Stepwise redesign of a helical minibinder against a bacterial lysozyme

The target was a lysozyme from the bacterium Fimbriiglobus ruber; the sequence may be one domain of it. Lysozymes cut the peptidoglycan of bacterial cell walls.

Target sequence: MKTSAAGITFIQSFEQLRLQRYLDSAGRPSIGWGHLIVPGEAFQIISPEQAGAIFLQDLSVTERAINQAVEVLLTQNEFDAAASLAFNIGAGNFARSTLVKLLNSGNTALAAQQFLRWDYAGGQVSPGLYGRRVAEKVIFEDGVYTNHA

The site combined helical residues with a neighboring loop. It offered positive charge (the target's R96, K101 and R117), greasy side chains (L102 and L110), polar groups (N93, T98, N107 and Q114) and an aromatic pair (W118 and Y120). All structures were computer models, and the effects on binding were predicted by scoring those modeled interfaces; nothing was measured.

The binder was a 67-residue minibinder with a short strand followed by two helices.

Starting binder sequence: RPPEYLRYKGLYVDLALFLEHNLRLDRERRELDADPAATPEDRRRLERRQRREEDEFDRRHLRRSPR

In the starting model, the binder's first helix supplied most of the contacts. Its N22 and D26 bonded with the target's T98, D33 bonded with N93, and F18 and L15 lay against L102 and L110. From the second helix, the binder's E54 formed a salt bridge with the target's K101. Each step below changed the best design so far, which at the outset was this one.

With N22→Y, in the first helix, the affinity of the binder for the target was predicted to fall sharply. N22 had hydrogen-bonded to the target's K101 and, through its backbone, to T98. Y22 kept the backbone bond and touched both residues, but the bond to K101 was gone. The bulkier aromatic ring was probably a poor replacement for a small polar group here. The starting design was retained.

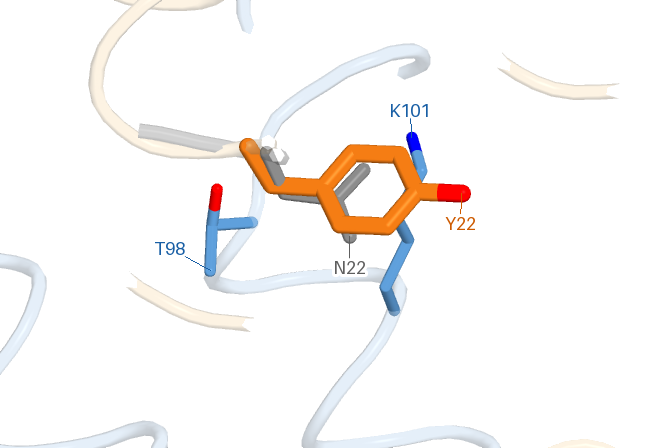
Close-up of N22→Y near the target's T98 and K101, with the old side chain gray, the new one orange and the target's residues blue. Throughout, dashed lines are the polar contacts of just the one model drawn; the text goes by what most predictions agree on, which may be fewer bonds.

For the D26→A variant, the predicted binding affinity declined by a large margin. D26, one helical turn after N22, had bonded to both the backbone and the side chain of the target's T98 and had rested against S97 and W118. The variant's model was too uncertain to show new contacts. Alanine has no polar group with which to replace those bonds, a likely reason for the loss. The starting design stayed in place.

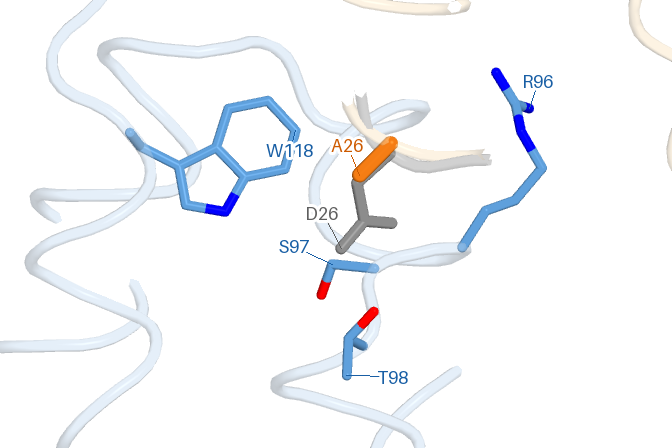
Close-up of D26→A laid onto the earlier design's pose, with the target's R96, S97, T98 and W118.

When P2→A, L23→I and E54→Q were modeled together, the complex with the target was predicted to be destabilized, by a plain margin. P2, in a loop, had no steady contact before or after. In the first helix, position 23 shifted from the target's T98 to R117. In the second, Q54 hydrogen-bonded to K101 where E54 had formed a salt bridge. Losing that negative charge may have hurt, but the set could not show which mutation mattered. It was not carried forward.

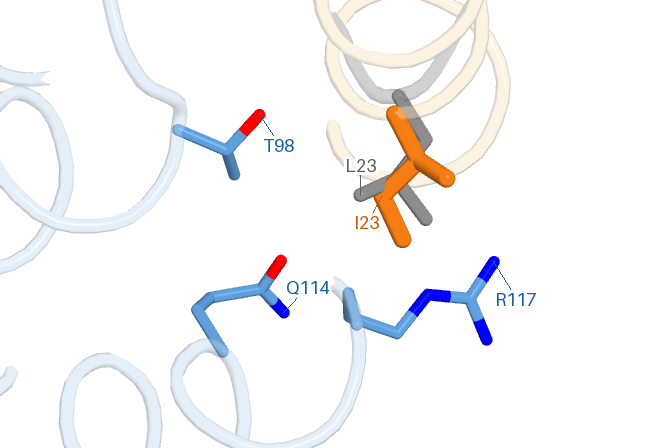
Close-up of L23→I near the target's T98, Q114 and R117.

P2→W, R7→D and Y8→M together yielded a binder that, compared to the best design so far, was predicted to grip the target far less firmly. These positions lie at the start of the chain, where R7 and Y8 had only grazed the target's K101, S105 and N107. No reliable placement emerged for the new side chains, so the contacts do not explain the size of the loss or assign it to one mutation. The starting design remained the reference.

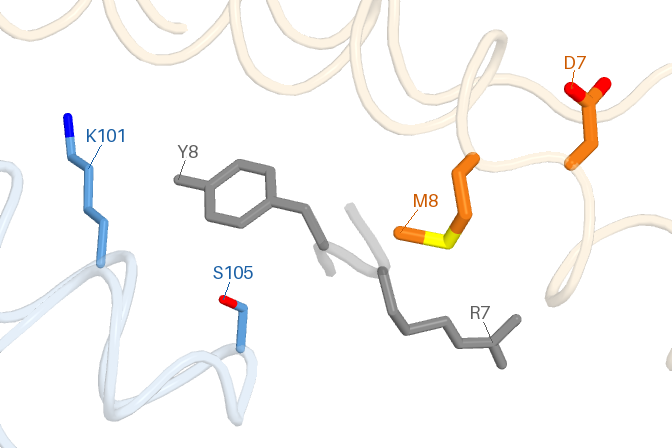
Close-up of R7→D and Y8→M laid onto the earlier design's pose, with the target's K101 and S105.

Regarding the target, the L25→R variant was predicted to be a worse binder than the best design so far, by a plain margin. L25, in the first helix, had made only marginal contact with the target's K101. R25 brought a second positive charge close to that lysine, and the salt bridge from the binder's E54 to K101 disappeared, as did L6's contact with N107. Repulsion between like charges is a reasonable explanation. The mutation was dropped.

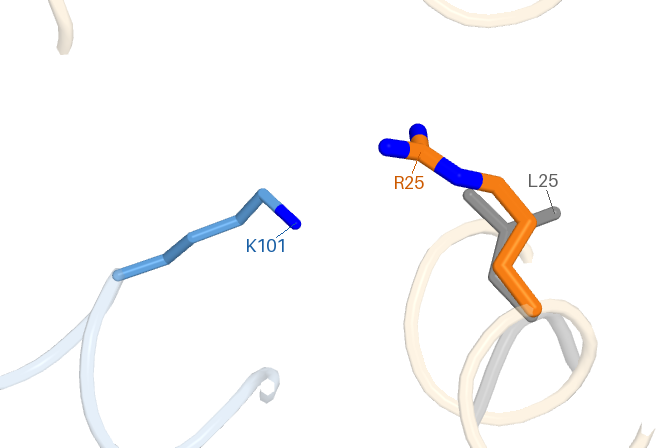
Close-up of L25→R near the target's K101.

The E54→Y variant of the binder was predicted to engage the target much less strongly than the best design so far did. E54, in the second helix, had paired its negative charge with the target's K101. Y54 only skimmed K101 and R96, and the binder's D26 lost some of its packing against T98. An uncharged ring cannot form a salt bridge with lysine, which probably accounts for part of the loss. Glutamate was kept.

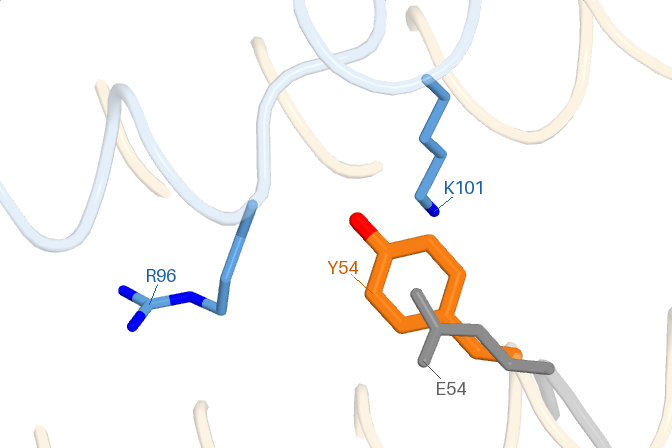
Close-up of E54→Y near the target's R96 and K101.

With E54→R, the affinity of the binder for the target was predicted to fall sharply. The salt bridge to the target's K101 was replaced by a positive charge close to R96. The binder's N22 gained some contact with K101, evidently not enough to compensate. Reversing the charge beside a positive patch likely produced repulsion. Glutamate again stayed.

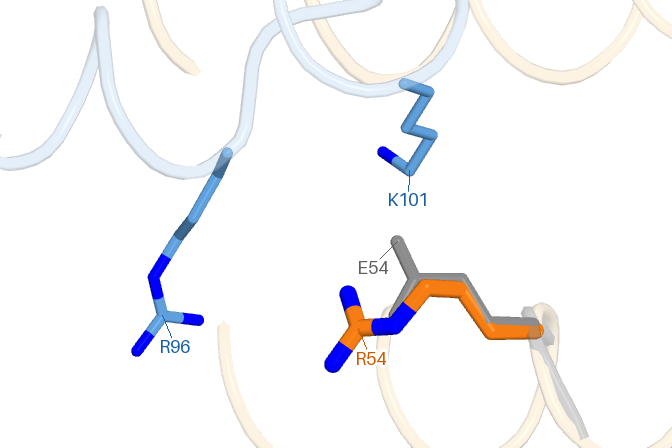
Close-up of E54→R near the target's R96 and K101.

For the E54→Q variant, the predicted binding affinity declined by a large margin. Glutamine is close to glutamate in size but carries no charge, so the missing attraction to the target's K101 is the likely problem. The model gave no dependable position for Q54. This mutation was therefore unfavorable by itself; why it scored less badly alongside P2→A and L23→I is unexplained. The starting design was still the one to improve.

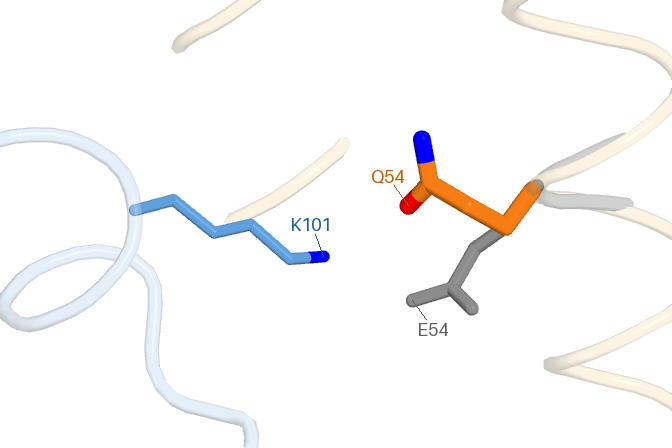
Close-up of E54→Q laid onto the earlier design's pose, with the target's K101.

When D26→H, E31→D and E54→K were modeled together, the complex with the target was predicted to be strongly destabilized. D26 had bonded to the target's T98, E31 had lightly touched Y120, and E54 had paired with K101. The new contacts could not be read with confidence. Placing a lysine where a glutamate had faced a lysine is a plausible source of repulsion, though the three effects could not be separated. None was kept.

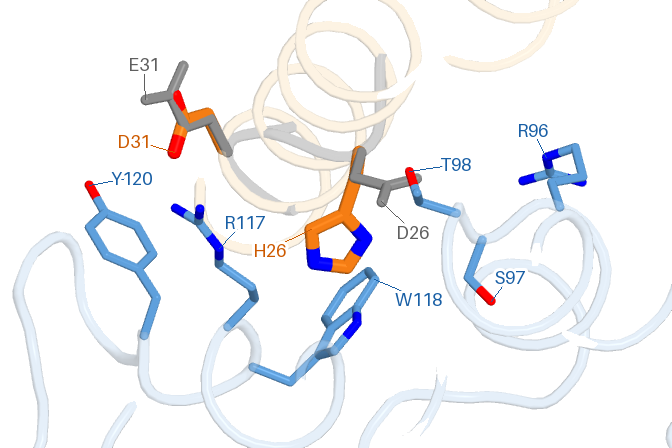
Close-up of D26→H and E31→D laid onto the earlier design's pose, with the target's R96, S97, T98, R117, W118 and Y120.

L6→I, in the strand, yielded a binder that, compared to the best design so far, was predicted to grip the target more firmly, by a plain margin. L6 had touched the target's L102 and N107; I6 kept only the contact with N107. The neighboring R7 gained a backbone hydrogen bond to N107, which may have outweighed the lost contact. The two side chains are equally greasy and differ only in shape. L6→I was carried forward.

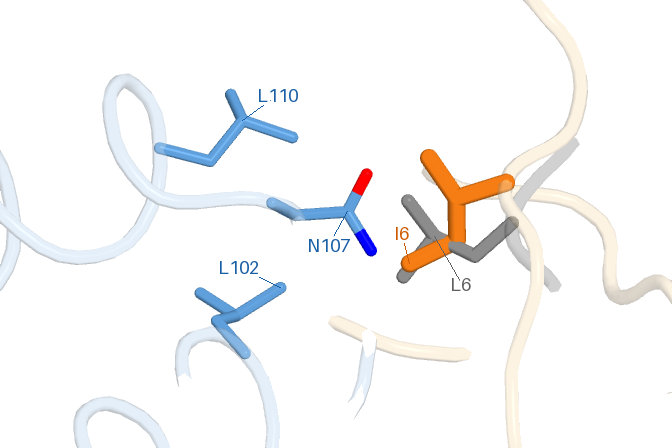
Close-up of L6→I near the target's L102, N107 and L110.

Regarding the target, the variant with D26→N, A34→L and R51→P was predicted to be a far worse binder than the best design so far. N26 kept a hydrogen bond to the target's T98 and contact with W118, but lost the bond to T98's backbone. L34 reached A121, while P51, like R51, made no steady contact. N22's backbone bond to T98 also vanished. Loss of the negative charge at position 26 may have contributed, but the mutations were not tested apart. The design with I6 was retained.

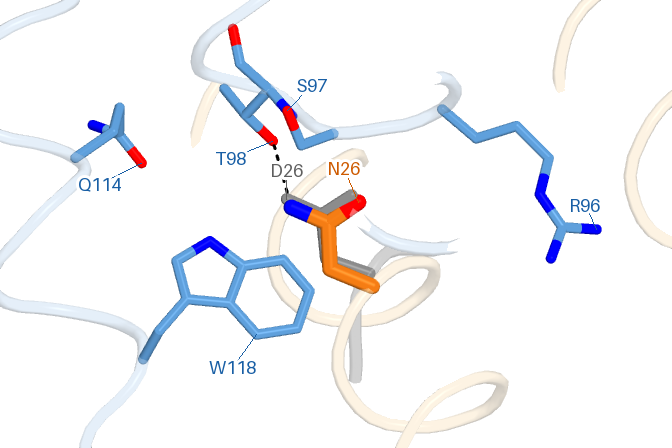
Close-up of D26→N near the target's R96, S97, T98, Q114 and W118.

The variant with L23→Q, R29→M and R30→Q, all in the first helix, was predicted to engage the target more strongly than the best design so far did, by a plain margin. Q23 left T98 to hydrogen-bond with the target's Q114 and lie against R117. M29 barely reached N93 and R96, where R29 had sat close to R96. Q30 bonded to the backbone of R117, D119 and Y120 while keeping its contact with W118 and Y120. The binder's R27 also gained a salt bridge with D119. Removing a positive charge beside R96 may have helped, but credit belongs to the set. All three were carried forward.

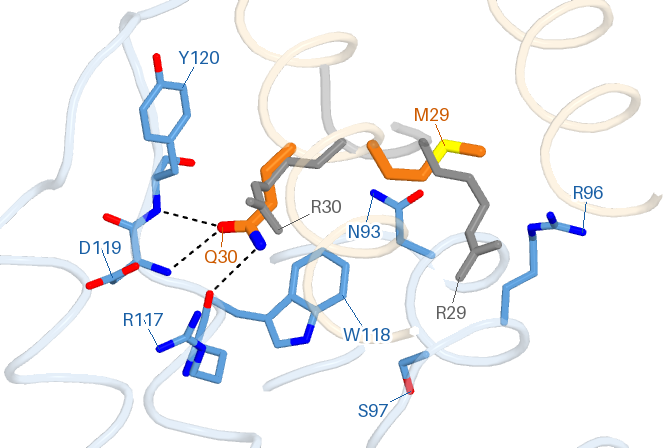
Close-up of R30→Q and R29→M near the target's N93, R96, S97, R117, W118, D119 and Y120.

With R27→A, the affinity of the binder for the target was predicted to stay about where it was. R27 had paired with the target's D119 and lain against Y120, but it also sat close to the positive R117. A27 made no steady contact, and the binder's E31 lost its contact with Y120. The attraction and repulsion at R27 may have roughly cancelled. Arginine was kept.

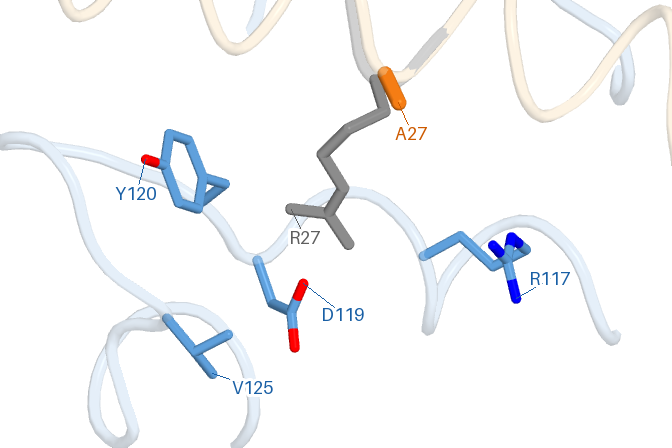
Close-up of R27→A near the target's R117, D119, Y120 and V125.

For the F18→S variant, the predicted binding affinity declined by a plain margin. F18, in the first helix, had covered the target's L102, whereas S18 made no steady contact. A small polar side chain probably cannot replace a large greasy one against leucine. Phenylalanine stayed.

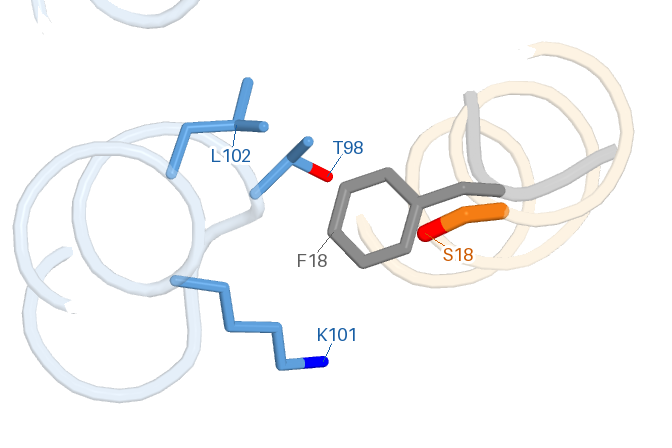
Close-up of F18→S near the target's T98, K101 and L102.

When R43→K was modeled, the complex with the target was predicted to be essentially unaffected. Both side chains, in the second helix, hydrogen-bonded to the target's N93. The binder's E54 gained a salt bridge with R96, while E47 lost its contact there. Lysine preserves the positive charge of arginine, which fits the similar result. The existing arginine was kept.

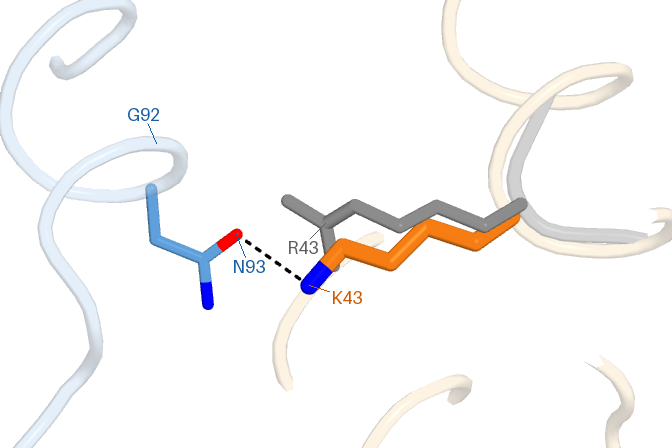
Close-up of R43→K near the target's G92 and N93.

K9→N yielded a binder that, compared to the best design so far, was predicted to grip the target about as firmly. K9, in a loop, had no steady contact, and N9 merely brushed the target's S105. Elsewhere, the binder's E54 gained a salt bridge with R96 and A34 lost contact with Y120. A position so lightly involved would be expected to matter little. K9 was retained.

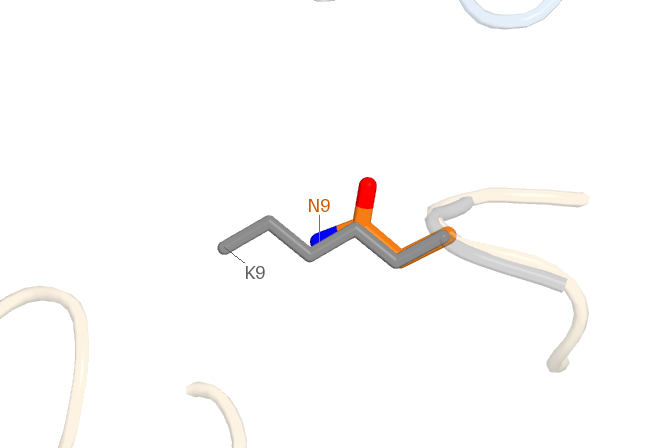
Close-up of K9→N, with no target residue close enough to be drawn.

The overall best design therefore carried L6→I, L23→Q, R29→M and R30→Q, and was predicted to bind far better than the starting design.

Final binder sequence: RPPEYIRYKGLYVDLALFLEHNQRLDREMQELDADPAATPEDRRRLERRQRREEDEFDRRHLRRSPR

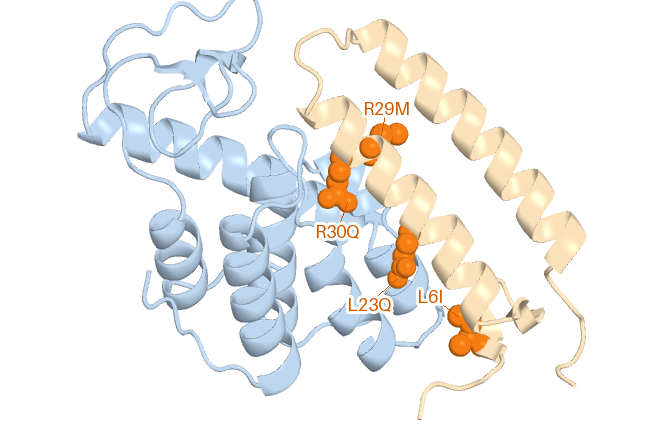
The whole final complex, with the target pale blue, the binder pale orange and the side chains that differ from the start shown as orange spheres.

For this target, the predictions favor a binder whose first helix carries most of the interface and whose second helix adds a negative charge. At position 54, glutamate is the clearest requirement: glutamine, tyrosine and arginine each lost badly alone, consistent with a need for negative charge near the target's K101. At position 26, aspartate is favored for its bonds to T98; alanine failed alone, while asparagine and histidine failed only in company with other mutations. N22 is better left small and polar than made tyrosine, and F18 should stay large and greasy against L102. Position 25 should not receive a positive charge facing K101.

In the strand, isoleucine was preferred to leucine at position 6. Glutamine at 23 and 30 with methionine at 29 worked as a set, reaching Q114 and the loop from R117 to Y120; their separate contributions remain unknown. Positions 9, 27 and 43 tolerated the single mutations tried, so they seem less promising places to seek large gains. The losses in the sets containing P2→W, R7→D and Y8→M, or A34→L and R51→P, advise caution but do not condemn any one of those mutations. In general, the predictions favor meeting the target's positive patch with negative or neutral polar groups, covering L102 with a greasy side chain, and avoiding added positive charge near R96 and K101.